The target is a helix-turn-helix DNA binding domain protein from Nocardia.

Target sequence: MIYESSRSITSSLTPEWARRSISDEEPAWELSWRPEQRFTREQARDAMELTQILSDPHSGTEGHRRAEEIAEWLGISVADAAEALYRRKLERGQS

Starting nanobody, numbered sequentially along the chain: EVQLVESGGGLVQPGRSLTLSCAASGFTDSIEFMTWYRQAPGKQRELVAFIVNLFTVYADSVKGRFTISRDNAKNSIYLQMNSLRPEDTALYYCAALARNPGRRFGYIQYWGQGTQVTVSS

The predicted pose of the binder on its target:
């Protein structure tokens, strides 16, 4: 489940997040696992949907299709996203 | 007892194919990621491919030559290795990342003992 406020977007399925920067520069939103890219609020919302799909073992073929659609729109490789999330999960498991 | 058992390694000529298998048993929690790693002598272990849900990910060095797949009925993954090269010579490890039910967003990584692939004329 996705939870959204004026300054943050979070999920019940993952500790990853999107947050609005305090800077006035647009695009203002940042994503926890992709620090090199900034997003509009709409993009951040979709990026968190992608993040949740990649963290949901039950997302199925419809989730797969939706993830590919979002990734293409945002210019993000699904493969790179999945690898980033995998590595972050490994780091958490070791601590 | 959790186990990952790799098989299918061997000595093959360059340009040939090999299929590795990894059978998982003893897991009481869902495995989220199943992964192939490899380690050549004197080198660091490197990720080769993984599968999560319906998504597959490959290292650039193997893309287009290797295919990872999963058979959920057998709780197994496979690595089809085509167009093998001498630089693919390594000990190949299966790994599984499972949720730790005692920690929200916690994970445990399990390892197999590896299967040797040697590509040589």
């Amino acid at each position: 489940m996705i939870y959204e406020s004026s300054r943050s977007i979070t999920s019940s399925l993952t500790p990853e997040w999107a947050r609005r920067s305090i800077s006035d520069e647009e695009p203002a939103w940042e994503l926890s696992w992709r620090p090199e890219q900034r997003f509009t609020r709409e993009q951040a919302r979709d990026a968190m949907e992608l993040t949740q799909i990649l963290s949901d073992p039950h997302s199925g073929t419809e989730g797969h299709r939706r993830a590919e659609e979002i990734a293409e729109w945002l210019g993000i490789s699904v493969a790179d996203a999945a690898e980033a999330l995998y590595r972050r999960k490994l780091e958490r498991g070791q601590s | 007892e959790v186990q990952l058992v790799e098989s299918g390694g061997g000595l093959v000529q360059p340009g040939r194919s090999l299929t590795l298998s990894c059978a998982a048993s003893g897991f009481t929690d869902s495995i989220e990621f199943m992964t192939w790693y490899r380690q050549a002598p004197g080198k660091q272990r490197e990720l080769v491919a993984f599968i999560v849900n319906l998504f597959t990910v490959y290292a650039d060095s193997v893309k287009g030559r290797f295919t990872i797949s999963r058979d959920n009925a057998k709780n197994s993954i496979y690595l089809q290795m085509n167009s093998l090269r001498p630089e693919d010579t390594a000990l190949y490890y299966c790994a599984a990342l499972a949720r730790n039910p005692g920690r929200r967003f916690g994970y445990i990584q399990y390892w197999g003992q590896g299967t040797q692939v040697t590509v040589s004329s």

All structures and binding changes described here come from computational prediction, not from laboratory measurement.

Does changing the binder's Phe105 to Asn make the complex less stable?

No, predicted stability is about the same. In CDR3, the phenyl ring lies along target loop residues Ser12, Leu13, Thr14 and Pro15, whereas asparagine reaches only Pro15. The extra packing seems to contribute little. The starting design remains the parent, the best design so far, on which the next candidate is built.

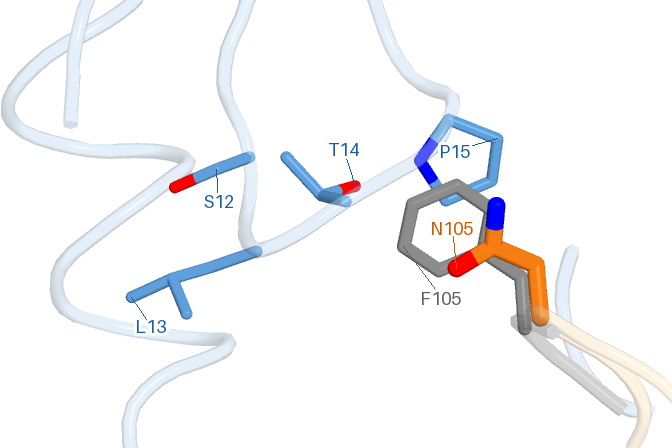
Phe105 to Asn beside target Ser12 through Pro15, with the old side chain gray, the new one orange and target residues blue. Here and below, any dashes link polar atoms that lie close in one sampled model; a bond that most other predictions lack is treated as absent in the text.

Is the interaction likely to be reinforced by changing the binder's Leu54 to Asn and Tyr107 to Arg?

No, it is likely to be severely undermined. In the parent, Leu54 in CDR2 rests against target Gly60, Thr61 and His64, and Tyr107 in CDR3 against target Lys89. The candidate cannot be placed reliably, so its contacts are unknown. Lost hydrophobic packing and a positive charge beside the lysine are both possible causes.

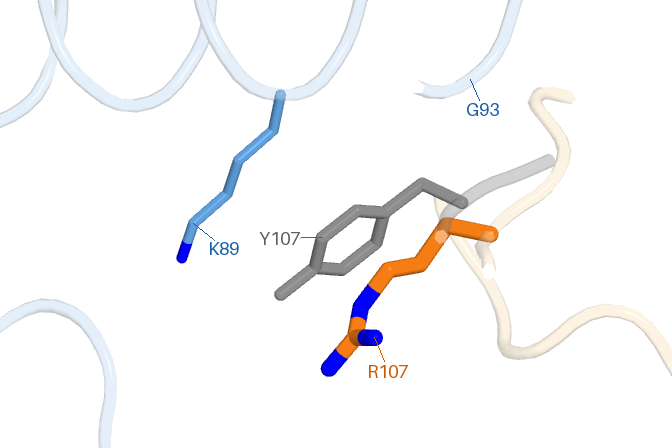
Tyr107 to Arg, overlaid on the parent's pose, near target Lys89 and Gly93.

Do Ser30 to Thr and Tyr107 to Glu compromise recognition of the target?

Yes, recognition is predicted to suffer. Position 30 in CDR1 makes no steady contact either way. Glu107 replaces the tyrosine's packing with a salt bridge to target Lys89, but the binder's Glu32 loses its own bridge to that lysine. The ion pair appears simply to move, at the cost of an aromatic contact.

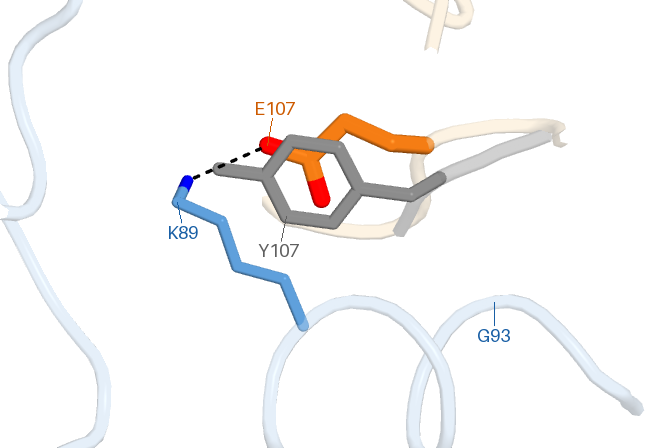
Tyr107 to Glu, with target Lys89 and Gly93.

Does Leu97 to Tyr destabilize the association?

Yes, the modelled association is far less stable. Leu97 in CDR3 sits against target Tyr86, while its replacement meets target Leu90. The binder's Thr35 loses its hydrogen bond and packing with Tyr86, and the Glu32 salt bridge breaks, suggesting that the larger ring crowds a closely fitted site.

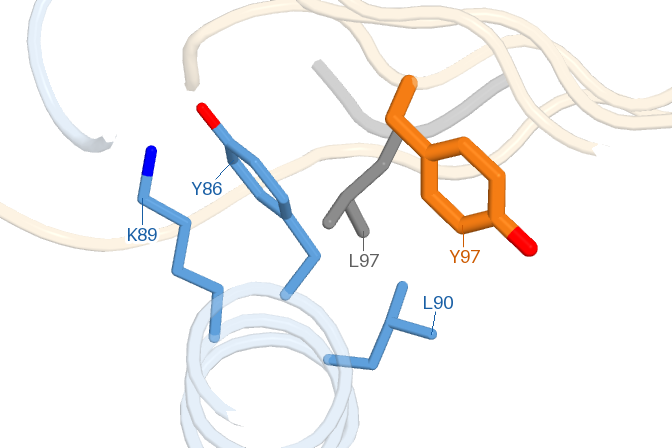
Leu97 to Tyr among target Tyr86, Lys89 and Leu90.

Is Val57 to Pro likely to strengthen the interaction?

No, it probably weakens it. Either residue at this CDR2 position touches target Ala79, but with proline the binder's framework Tyr37 loses its hydrogen bond to target Tyr86, and Glu32 its salt bridge. Proline's constrained backbone may shift the way the binder sits.

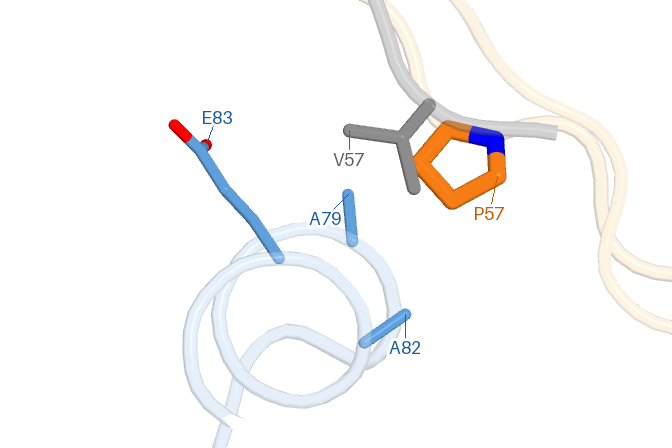
Val57 to Pro, facing target Ala79, Ala82 and Glu83.

Is recognition impaired by Thr35 to Val together with Val57 to Ile?

Yes, predicted recognition falls sharply. Ile57 extends the packing from target Ala79 to Val78 and Ala82. Val35 in CDR1 still touches target Tyr86 but has no hydroxyl to bond with it, and the binder's Tyr37 hydrogen bond and Phe33 packing there also disappear. Losses around Tyr86 plausibly outweigh the added packing, though neither substitution is tested alone.

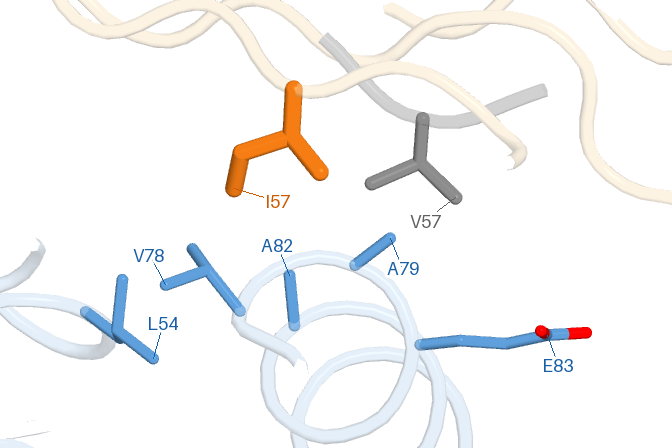
Val57 to Ile, with target Leu54, Val78, Ala79, Ala82 and Glu83.

Do Phe55 to Met and Leu97 to Phe make the association less stable?

Yes, it is expected to be much less stable. The parent's Phe55 in CDR2 nestles among target Ile53, Leu54, His64, Ala67 and Val78, and its Leu97 adjoins target Tyr86. No dependable arrangement emerges for the candidate. A ring at 97 may be disruptive, as with tyrosine, and flexible methionine may fill the largely hydrophobic pocket less well.

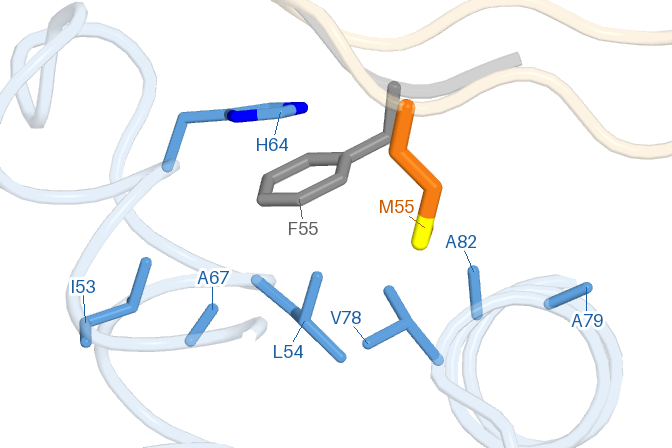
Phe55 to Met, overlaid on the parent's pose, among target Ile53, Leu54, His64, Ala67 and Val78.

Are Phe50 to Asn and Tyr107 to Glu likely to reinforce the interaction?

No, they are likely to undermine it. Phe50 in CDR2 spans target Ala82, Glu83 and Tyr86, whereas the small, polar asparagine only grazes Tyr86. Glu107 keeps the packing against target Lys89 and adds a salt bridge, apparently too little to make up for the missing rings.

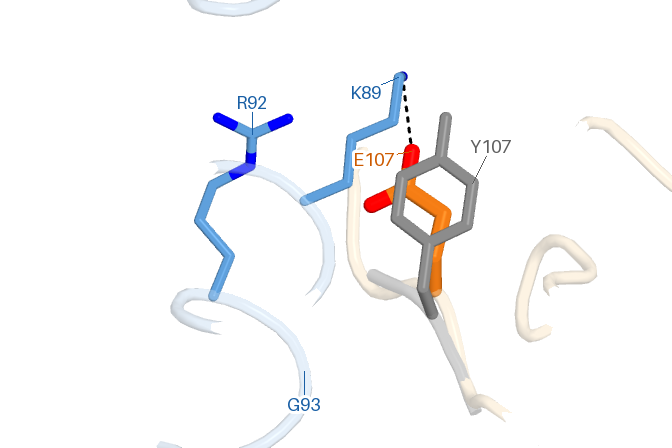
Tyr107 to Glu near target Lys89, Arg92 and Gly93.

Do Arg104 to Thr and Gly106 to Glu compromise recognition?

No, predicted recognition improves, and this candidate becomes the parent. Arg104 only brushes target Ser12, and Gly106 and the new residues have no lasting contact. Elsewhere, the binder's Arg99 gains a hydrogen bond to the backbone of target Leu13, and Leu97 reaches target Lys89. The benefit may be indirect, through the shape or charge of CDR3.

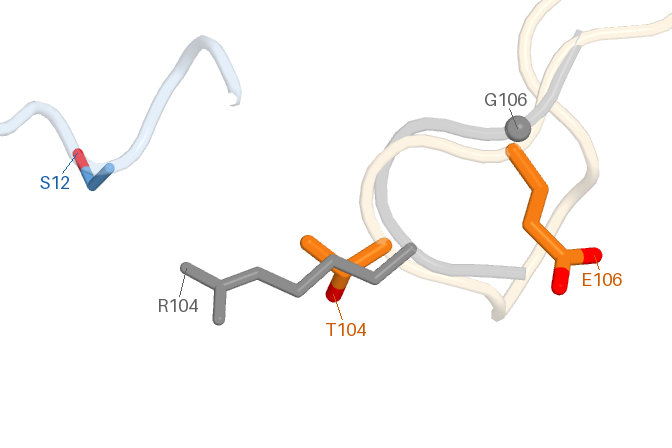
Arg104 to Thr and Gly106 to Glu, with target Ser12.

Does Arg99 to Trp loosen the association?

Yes, computed stability drops. The arginine's hydrogen bond to the backbone of target Leu13 is lost, and tryptophan scarcely reaches target Ser12. A long, flexible donor seems to suit this loop better than a bulky ring.

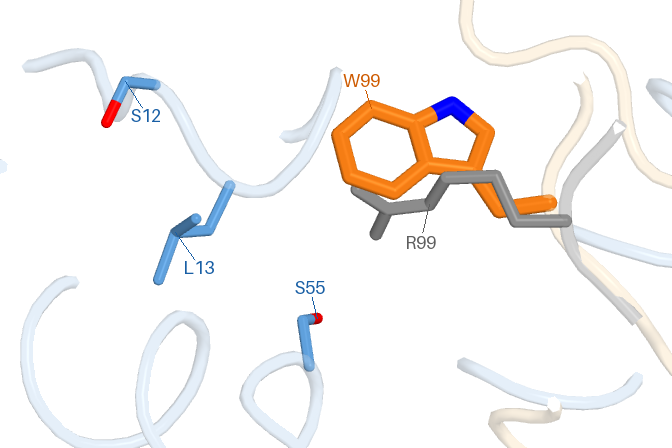
Arg99 to Trp near target Ser12, Leu13 and Ser55.

Is the interaction likely to gain from Phe33 to Tyr and Val57 to Tyr?

Yes, it is likely reinforced, and both substitutions pass into the parent. Tyr33 in CDR1 keeps the ring against target Tyr86 and adds packing and a hydrogen bond with target Lys89. Tyr57 covers target Glu83 as well as Ala79. Either could supply the gain, which comes despite the loss of the binder's Arg99 hydrogen bond.

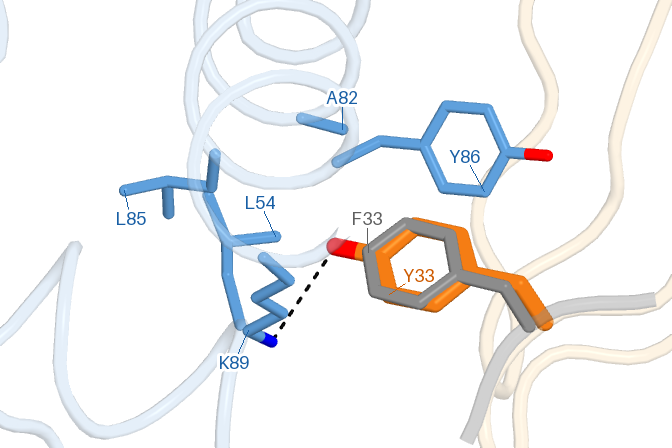
Phe33 to Tyr, with target Leu54, Ala82, Leu85, Tyr86 and Lys89.

Does recognition suffer with Tyr33 to Phe and Tyr57 to Arg?

Yes, it is predicted to be poorer. Arg57 still touches target Ala79 and forms salt bridges with Asp80 and Glu83, while Phe33 keeps target Tyr86 but lets go of Lys89. Surface salt bridges compete with water and may not repay what the tyrosines provide.

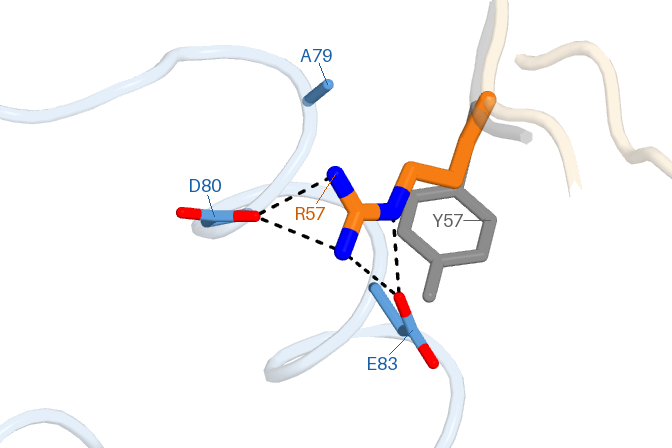
Tyr57 to Arg beside target Ala79, Asp80 and Glu83.

Is the complex less stable with Glu32 to Pro and Tyr33 to Met?

Yes, its predicted stability is far lower. Proline gives up the salt bridge to target Lys89 and finds no steady partner, while methionine retains only the packing against target Tyr86. Releasing Lys89 from both CDR1 positions is a plausible cause, and proline may also distort the loop.

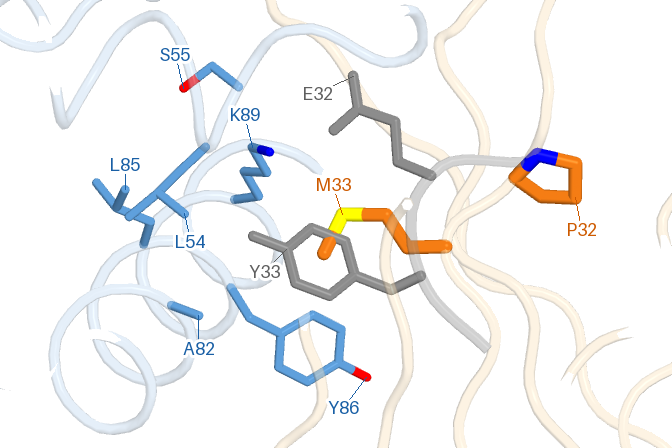
Glu32 to Pro and Tyr33 to Met near target Leu85, Tyr86 and Lys89.

Are Phe50 to Ile and Phe55 to Asp likely to tighten the interaction?

No, it is expected to weaken greatly. The parent's rings cover target Ala82, Glu83 and Tyr86 and the pocket around target Leu54 and Val78. The candidate's placement is too uncertain to assign contacts, but burying a charged aspartate in that pocket would probably be costly.

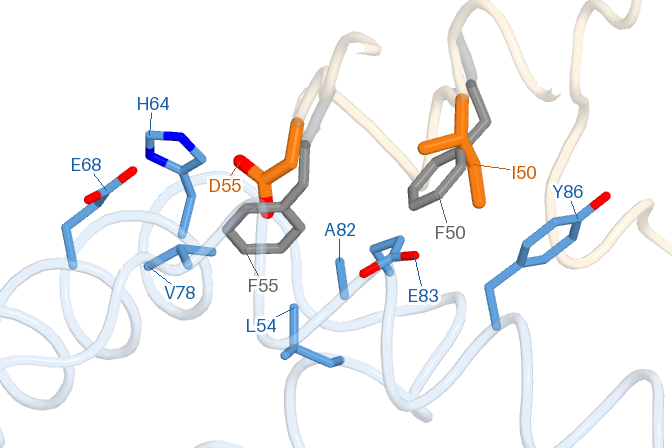
Phe50 to Ile and Phe55 to Asp, overlaid on the parent's pose, near target Leu54, His64, Val78 and Tyr86.

Do Tyr33 to Met and Thr35 to Trp compromise recognition?

Yes, modelled recognition is badly compromised. In the parent, both residues lie against target Tyr86, with Thr35 hydrogen bonding to it and Tyr33 to target Lys89. No trustworthy binding mode is found for the candidate. Tryptophan may be too large for the threonine's place, although Met33 could share the blame.

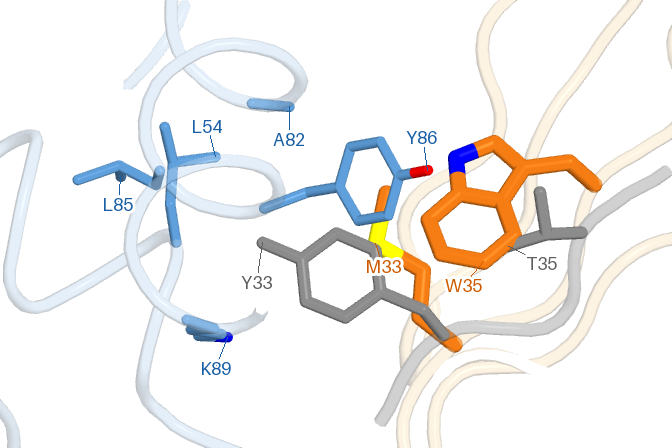
Tyr33 to Met and Thr35 to Trp, with target Ala82, Leu85, Tyr86 and Lys89.

Does Val52 to Tyr make the association less stable?

No, it is predicted to become more stable, giving a new parent. Valine in CDR2 hardly reaches target Leu54 and Ala82. Tyrosine lies against target Leu54 and Pro57 and hydrogen bonds to the backbone of Leu54 and Asp56. The binder's Glu32 and Asn53 also meet Pro57, although Glu32 loses its salt bridge. The longer side chain appears to fill unused space.

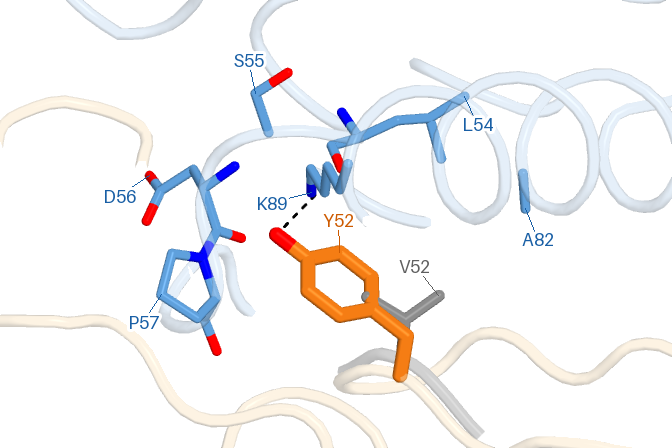
Val52 to Tyr beside target Leu54, Ser55, Asp56 and Pro57.

Is the interaction likely to be reinforced by Phe105 to Asn and Tyr107 to Thr?

No, it is likely undermined. Asn105 loses the ring's contact with target Leu13, Thr14 and Pro15. Thr107 only skims target Lys89, and the binder's Tyr33 also loses hold of it, though the Glu32 bridge returns. Since Asn105 alone makes little difference in the starting design, the loss of Tyr107 is the likelier cause.

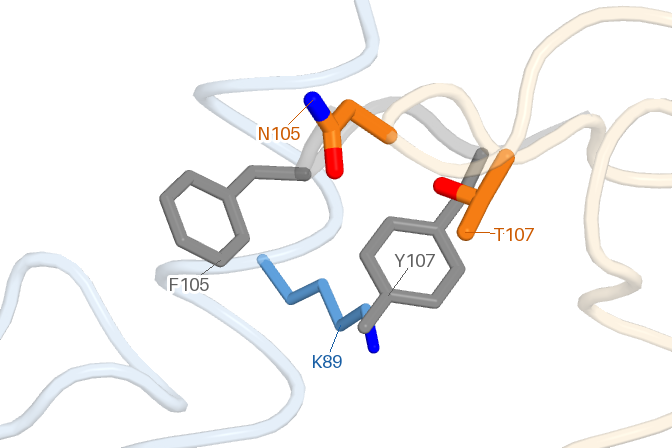
Phe105 to Asn and Tyr107 to Thr, with the parent overlaid on the candidate's pose and target Lys89 drawn.

Do Tyr52 to Phe and Phe55 to Leu impair recognition?

No, predicted recognition is essentially unaffected, and the parent is kept. Phe52 loses the hydrogen bonds but lies along target Ser55, Asp56 and Pro57, while Leu55 retains only target Leu54 and His64. Hydrophobic bulk may suffice at these positions, or gains elsewhere may compensate, including a hydrogen bond from the binder's Tyr57 to target Glu83.

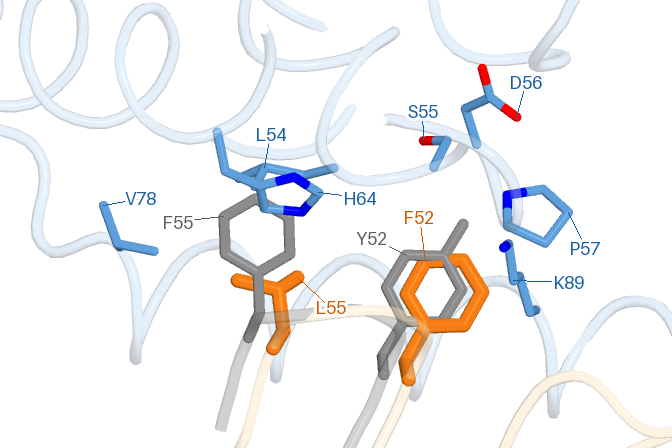
Tyr52 to Phe and Phe55 to Leu, with target Leu54 through Pro57, His64 and Val78.

Do Tyr52 to Thr and Asn53 to Ser destabilize the complex?

Yes, computed stability falls steeply. Thr52 keeps none of the tyrosine's contacts, and Ser53 only brushes target Pro57, losing asparagine's hydrogen bonds to target Asp56 and Ser59. The binder's Leu54 also parts from target Thr61 and His64. The shorter side chains seem unable to hold CDR2 against this loop.

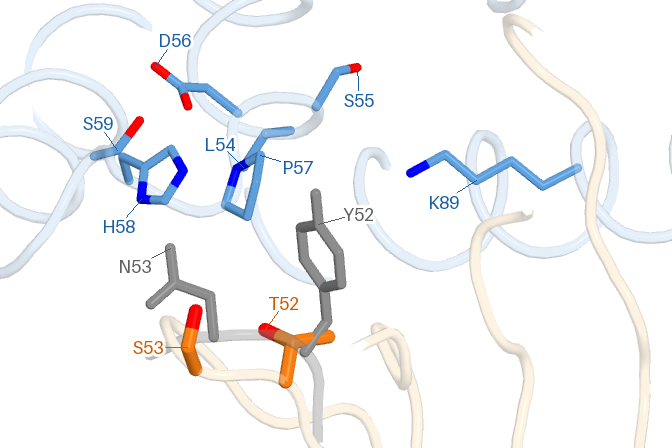
Tyr52 to Thr and Asn53 to Ser along target Leu54 through Ser59.

Which design comes out best overall?

It is the one carrying Phe33 to Tyr, Val52 to Tyr, Val57 to Tyr, Arg104 to Thr and Gly106 to Glu. Its predicted binding is far better than the starting design's, and its interface is modelled with confidence.

Final sequence: EVQLVESGGGLVQPGRSLTLSCAASGFTDSIEYMTWYRQAPGKQRELVAFIYNLFTYYADSVKGRFTISRDNAKNSIYLQMNSLRPEDTALYYCAALARNPGRTFEYIQYWGQGTQVTVSS

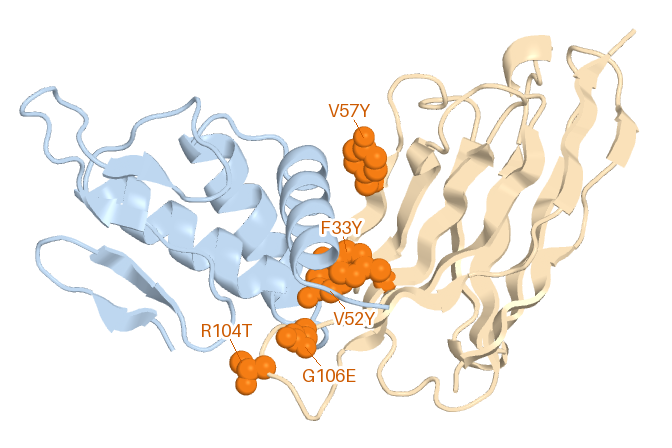
The whole final complex, with the target pale blue, the binder pale orange and side chains that differ from the start as orange spheres.

What does this target want from a binder?

The predictions favor a close fit around target Tyr86, with hydrogen bonds from the binder's Thr35, Tyr37 and Gln109 and packing from Tyr33, Leu47, Phe50 and Leu97. At target Lys89 they favor tyrosines at binder positions 33 and 107, while the Glu32 salt bridge appears dispensable.

In CDR2, they favor an aromatic ring at 52 and a hydrogen-bonding asparagine at 53 against the target loop around Pro57, hydrophobic side chains at 54 and 55 near target His64, and tyrosine at 57 over target Ala79 and Glu83. Only the gain from Tyr52 is isolated, since Tyr33 and Tyr57 arrive as a pair, as do Thr104 and Glu106.

The predictions argue against rings at 35 or 97, small polar residues at 50 or 52, charge at 55, proline at 32 or 57 and tryptophan at 99, though many of these are tested only alongside another substitution. Overall, they reward filling open space with aromatic side chains while preserving the hydrogen bonds to target Tyr86, and show no net gain in candidates that add salt bridges.